The target is a Knr4/Smi1-like domain-containing protein from Actinomycetota, possibly a single domain of it, with the sequence: MIEPFAGEDMFTGPAVDDALISKAEERLGYRLPSSYLDILRRMNGGLLRRRLCPTSFPTSWADDHFEVRSLLGIGGDHGIDSSGGRGSRDLISEWGYPDIGIVLFDMPSGGHDAVMLDYRDCGSGDEPAVVYIDEDRVPRRVARDFGEFLGLLGGQE

The starting binder is a 119-residue nanobody with the sequence: EVQLVESGGGLVQPGGSLRLSCAASGFTFSKHPMSWVRQAPGKGLEWVATISLRARYTDYVDSVKGRFTISRDNAKKSLYLQMNSLRAEDTAVYYCAKGAYKKANSSSRGQGTLVTVSS

This is the structural model for those sequences.
């Protein structure tokens, strides 16, 4: 209902179809949540309009929140499934995030922290939780699924 | 216990160059991104540069882009900052920091090395 994107950027991928989704899932080794795919079918990644996620705990970004900047899409040179150093698996390896799922966002920190889908406890038919990864690399759950996470994002200030 | 020891500071004229070094111990150096931060006289900490685990990604504060180069040698557990075309405003104590901070609020940094750029 509410448009999540402010506009396209370098993270916006090609128009999404079933073939692109199937290829991304095969490369990643995970089923992508339907709430994420519904967004990508409208626009395949890009700059977010609302970027602040409130937290009940201090972060290295702020006492009571962190920021995301862009949602990462699939396919192309910058998609989460891309190879050659720009995809989620490469970000996990290069920045030392826990290998528990998928890095979904470009962060204003440039790699200090991350927001990931967490597949550790994801049952059949369930969507993964959303976790925040800070300097200590300990996952902290911030939403039960991607749809809830987008609903938490607030105005920039 | 994390130990970071900076060296290579000194007095240099504008336009000159210096190379800073940081020796790390007490943690697995190759598993952590690293940063340089600085503190000019009478000012707060300013993030300068960050390098990822295997140096695939580097980033710099705008005021030093094109003049400073961050690098690391994981086998020697060492972090470096090559500073070229130095300016008076680069005068500061430079600290090696564990982590990938664009916000200079790290508690894991060394004692620093003074760089003075003066004509």
């Amino acid at each position: 209902m509410i448009e999540p994107f402010a506009g396209e950027d370098m993270f916006t991928g090609p128009a999404v179809d079933d073939a692109l989704i199937s290829k991304a899932e095969e490369r990643l080794g995970y089923r992508l949540p339907s709430s994420y795919l519904d967004i990508l079918r409208r626009m395949n990644g890009g700059l977010l309009r609302r970027r602040l996620c409130p937290t009940s705990f201090p972060t290295s970004w702020a006492d009571d929140h962190f920021e995301v900047r862009s949602l990462l899409g699939i396919g192309g040179d910058h998609g989460i499934d891309s190879s050659g150093g720009r995809g989620s698996r490469d970000l996990i390896s290069e920045w030392g995030y826990p290998d528990i799922g998928i890095v979904l966002f470009d962060m204003p920190s440039g790699g200090h922290d991350a927001v990931m889908l967490d597949y550790r406890d994801c049952g059949s038919g369930d969507e993964p939780a959303v976790v925040y990864i800070d300097e200590d690399r300990v996952p902290r759950r911030v939403a039960r699924d991607f749809g809830e996470f987008l609903g938490l994002l607030g105005g920039q200030e | 216990e994390v130990q970071l020891v900076e060296s290579g500071g000194g007095l240099v004229q504008p336009g000159g160059s210096l190379r800073l070094s940081c020796a790390a111990s007490g943690f697995t150096f190759s598993k952590h991104p690293m940063s340089w931060v600085r503190q000019a006289p009478g000012k707060g900490l300013e993030w300068v540069a960050t390098i990822s685990l295997r140096a695939r990604y580097t980033d710099y504060v705008d005021s030093v882009k094109g003049r400073f180069t961050i690098s690391r040698d994981n086998a020697k557990k060492s972090l470096y900052l090559q500073m070229n075309s130095l300016r008076a405003e680069d005068t500061a104590v430079y600290y090696c920091a564990k982590g990938a901070y664009k916000k200079a609020n790290s508690s894991s940094r060394g004692q620093g090395t003074l760089v003075t750029v003066s004509s």

Numbering is sequential along each chain and follows no antibody scheme. All structures and binding effects here are computed rather than measured, and may be mistaken.

The site comprises a helical stretch of the target, including S93, E94 and W95, and the loops nearby. At the outset, binder P33 in CDR1 rests against target W95, while CDR2 gathers around E94 and W95. CDR3 reaches the target loop residues W61, S109, H112 and E135. Each mutant is compared with its parent, the best design up to that point.

The first mutant combines D59Q in CDR2 with G99N in CDR3 and is predicted to be beneficial. Neither original residue has a stable contact. Q59 now grazes target P108, S109 and G110, while N99 lies against target H112 and E135 and hydrogen-bonds to the E135 backbone. Binder Y101, K102 and K103 also gain contacts, although A100 loses its packing against target W95 and H112. The loop may be better seated, but neither change can be credited alone. Both are carried forward.

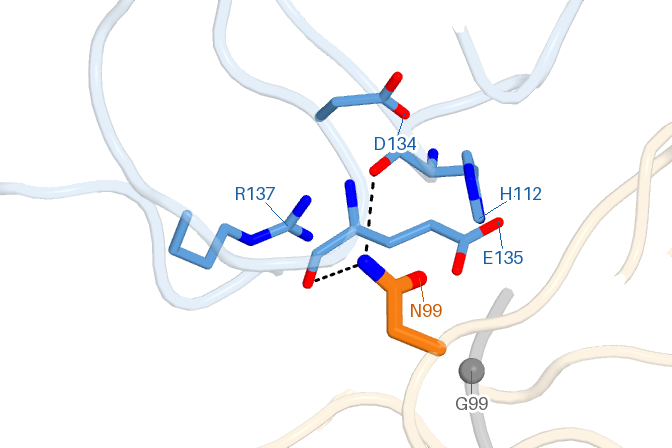
G99N beside target H112, E135 and R137, with the old side chain in gray, the new in orange and target residues in blue. Only one of the repeated predictions is pictured each time, with dashes for its possible hydrogen bonds; the text counts only contacts that most of the models share.

K103R, in CDR3, is also predicted to be beneficial. The lysine already forms a salt bridge with target D63 and a backbone hydrogen bond with S60. Arginine keeps both, adds a hydrogen bond to the T59 backbone and extends the packing to W61 and D63. Its broad guanidinium group probably engages more of this target loop than an amine can. This mutant becomes the parent.

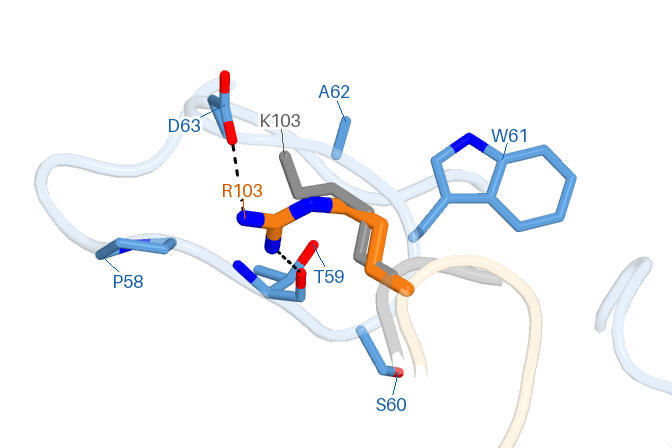
K103R with the target loop from P58 to D63.

Changing adjacent CDR2 residues, L53R and R54S, brings a predicted benefit. R53 retains leucine's backbone hydrogen bond with target E94 and trades packing against W95 for a bond to the S93 backbone. S54 gives up a bond to S93 and replaces the salt bridge to E94 with a hydrogen bond. Nearby, binder R56 loses its backbone bond to E94 but gains a salt bridge with target D90, and binder N99 releases the E135 backbone. CDR2's positive charges may now be better placed along the acidic helix, and both changes are kept.

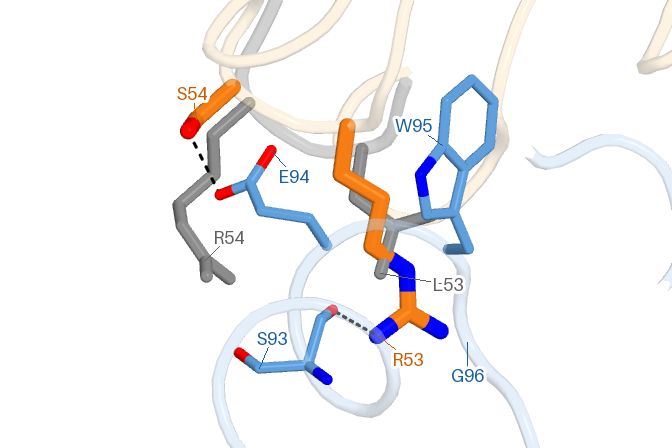
L53R and R54S with target S93, E94, W95 and G96.

H32T in CDR1, together with I51T in CDR2, is predicted to be beneficial. Position 32 has no persistent contact before or after, and position 51 only brushes target W95 in either form. The contacts do not explain the gain. Both threonines pass into the parent.

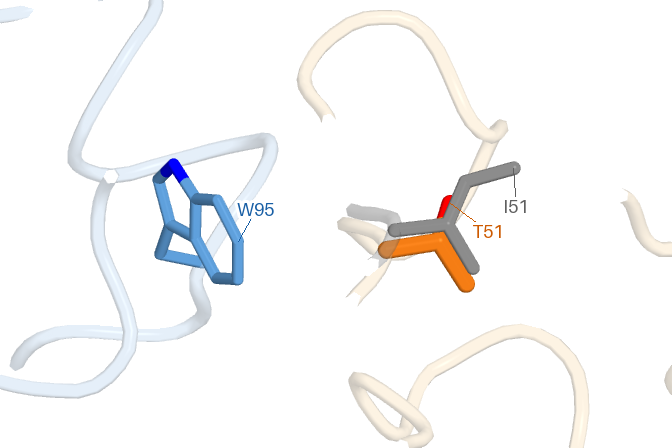
I51T near target W95.

For Y57I in CDR2 with N99T in CDR3, the predicted effect is strongly deleterious. In the parent, Y57 hydrogen-bonds to the target G85 backbone and lies across R86, L91, E94 and W95. Isoleucine, lacking the ring and hydroxyl, keeps only the E94 and W95 contacts. N99, which in this parent hydrogen-bonds to target H112, gives way to a threonine that hardly reaches it. Binder R56 also loses its bonds to target G84 and G85. Either change could be responsible, and neither is kept.

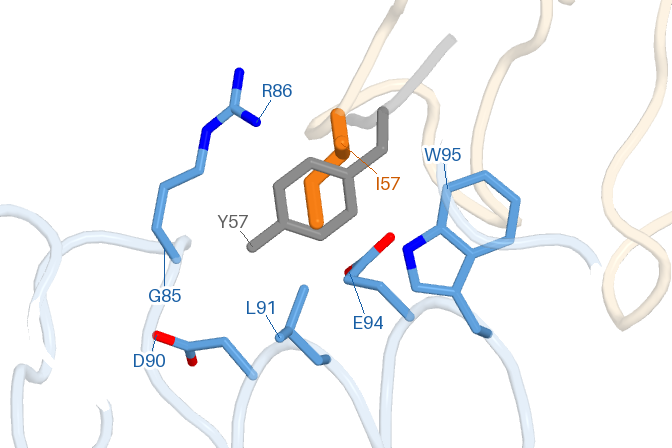
Y57I among target G85, R86, L91, E94 and W95.

The mutant carrying S52P in CDR2 and S107A in CDR3 is likewise predicted to be strongly deleterious. Each change removes a hydroxyl bonded to a target glutamate, E94 for S52 and E135 for S107. Proline still sits against E94 and W95, but binder R56 lets go of G84 and G85, which suggests that the rigid residue may disturb CDR2. The parent is retained.

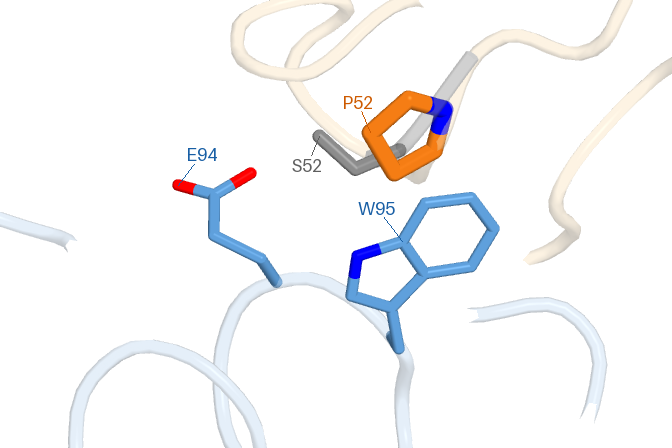
S52P with target E94 and W95.

Pairing S52Y with the CDR3 change A100E has a severely deleterious predicted effect. The mutant cannot be placed reliably on the target, so its contacts are unknown. In the parent, S52 sits close against target E94 and W95, where tyrosine may not fit, and the backbone of A100 bonds to target H112, where a larger, charged residue could be awkward. The pair is discarded.

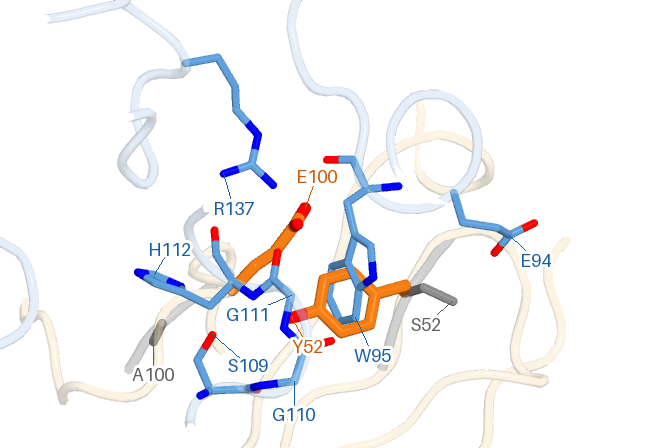
S52Y and A100E laid onto the earlier design's pose, with target E94, W95 and H112.

K98V and N99S, both in CDR3, are together predicted to be neutral. Valine loses lysine's marginal contact with target E135, serine loses asparagine's hydrogen bonds to H112, and binder S107 no longer bonds to E135. These interactions therefore seem dispensable, unless one change offsets the other. This hints that Y57I and S52P were the more damaging members of their earlier pairs. The parent stays as it is.

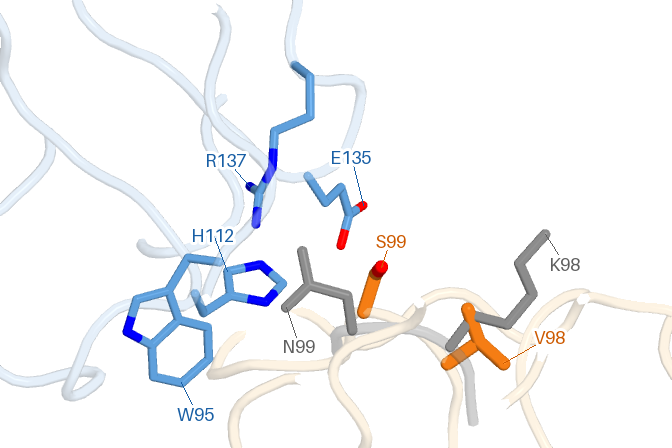
K98V and N99S with target W95, H112, E135 and R137.

Within CDR2, R53K with R56Y is predicted to be highly deleterious. K53 preserves arginine's contacts and adds others with target S93. The visible losses are at position 56, where tyrosine still bonds to the target G84 backbone but forfeits the D90 salt bridge, the G85 hydrogen bond and the packing against D90 and E94. The missing positive charge is a plausible cause, although R56Y is not tested alone. Neither change is adopted.

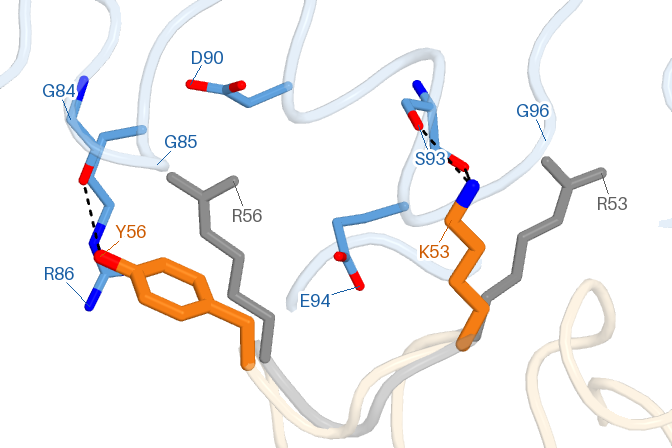
R53K and R56Y with target G84, G85, D90, S93 and E94.

R56K on its own is predicted to be neutral. Lysine keeps the salt bridge with target D90, the bond to G85 and the packing against D90 and E94. It loses contact with G84, while binder Y57 gains a hydrogen bond to D90. A long, positively charged side chain thus appears sufficient here. With nothing gained overall, the parent keeps R56.

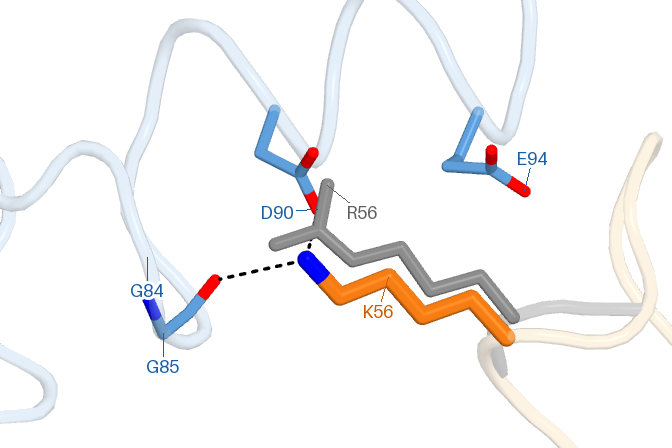
R56K with target G84, G85, D90 and E94.

When P33L in CDR1 accompanies S54N in CDR2, the prediction is strongly deleterious. No dependable model of the complex emerges. In the parent, P33 rests on target W95 and S54 hydrogen-bonds to E94, so larger side chains might crowd the helix, and losing proline might also loosen CDR1. Both changes are set aside.

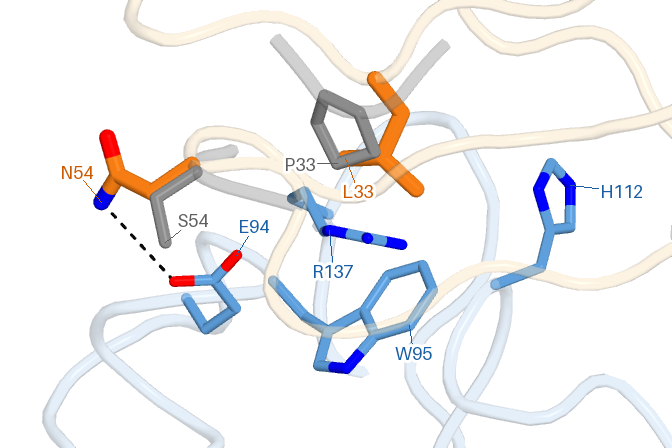
P33L and S54N with target E94, W95, H112 and R137.

Combining R56K with Y101F in CDR3 gives a neutral prediction. K56 behaves as it does alone. F101 keeps tyrosine's packing against target W61, S109 and H112 and also meets S60. Because R56K is itself neutral, the hydroxyl of Y101 appears to add little to what the ring provides. The parent is unchanged.

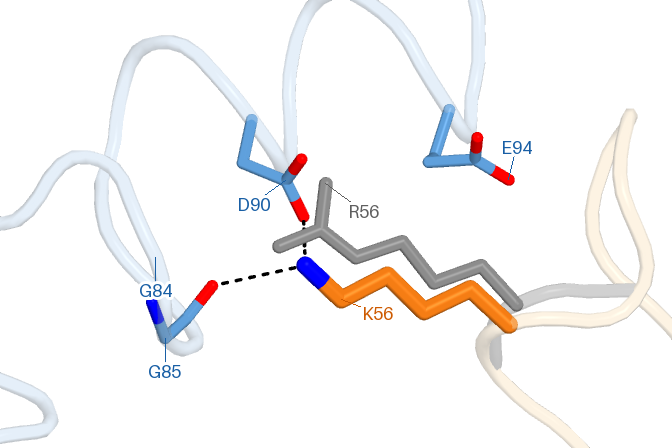
R56K in this mutant, beside target G84, G85, D90 and E94.

The CDR2 pair R53E and Y57P is predicted to be severely deleterious. Its binding geometry is too uncertain to yield contacts. Judging from the parent, R53E would put a negative charge beside target E94, while Y57P would remove the ring that covers L91 and W95 and constrain the backbone. Either could account for the result, and the pair is dropped.

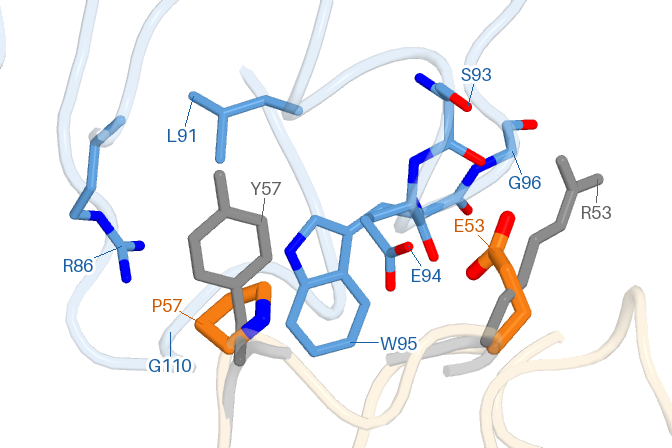
R53E and Y57P laid onto the earlier design's pose, with target R86, L91, S93, E94 and W95.

In CDR3, N99G with S106E is predicted to be deleterious. Glycine loses the hydrogen bonds to target H112, and E106 loses the bond that serine makes to E135. Binder R103 also sheds interactions with target S60, W61 and A62. Since the H112 bonds are lost without evident cost in the N99S mutant, greater loop flexibility or repulsion from E135 seems a likelier explanation. The parent stands.

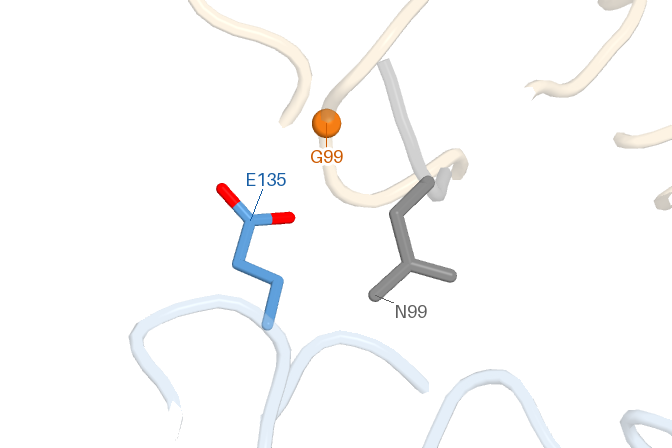
N99G near target E135, with the old binder laid onto the new pose.

S52E with Y57W, both in CDR2, is predicted to be strongly deleterious. The mutant has no trustworthy placement on the target. Glutamate would replace a small hydrogen-bond donor to target E94 with a like charge, and tryptophan might not fit where tyrosine packs and bonds to G85. Neither is carried forward.

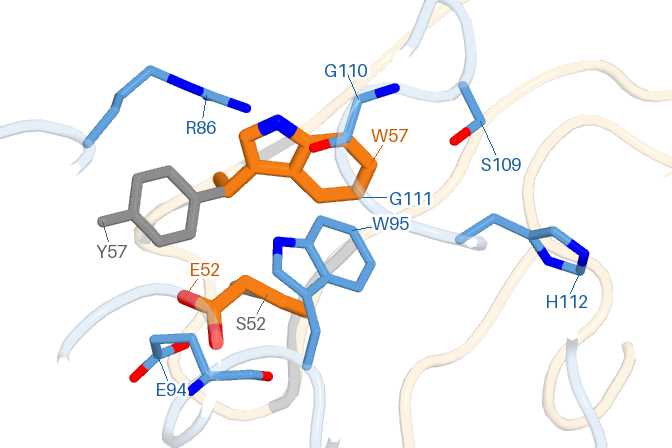
S52E and Y57W laid onto the earlier design's pose, with target R86, E94, W95 and H112.

The best design overall carries H32T, I51T, L53R, R54S, D59Q, G99N and K103R. It is predicted to be a large improvement on the starting nanobody, and its interface is modelled with confidence. Its sequence is: EVQLVESGGGLVQPGGSLRLSCAASGFTFSKTPMSWVRQAPGKGLEWVATTSRSARYTQYVDSVKGRFTISRDNAKKSLYLQMNSLRAEDTAVYYCAKNAYKRANSSSRGQGTLVTVSS

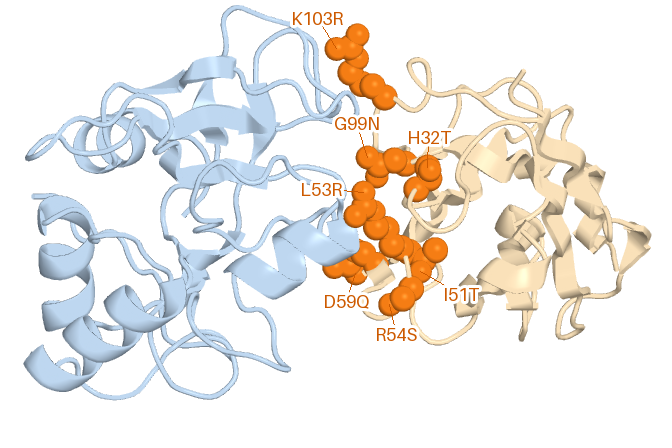
The whole final complex, with the target in pale blue, the binder in pale orange and side chains that differ from the start as orange spheres.

Against this target, the predictions favor a binder whose CDR2 fits closely around target E94 and W95, supported by binder P33 and T50. They favor small hydroxyl-bearing residues at binder positions 52 and 54 to bond to E94, arginine at 53, and tyrosine at 57 to span the helix and the G85 loop. Position 56 is served by either arginine or lysine, opposite target D90. Threonines at 32 and 51 help as a pair, for no evident structural reason.

In CDR3, the predictions favor arginine at 103 against target T59 to D63, and accept tyrosine or phenylalanine at 101. Position 99 suits a small polar residue, asparagine or apparently serine, near target H112, with binder S106 facing E135 and Q59 of CDR2 lying against S109 and G110. The unfavorable changes all come in pairs, so individual warnings remain inferences. With that caution, the predictions disfavor bulk, proline or negative charge at 52, replacing Y57, removing the positive charge at 56, enlarging 33 and 54 together, and placing acidic side chains beside target E94 or E135.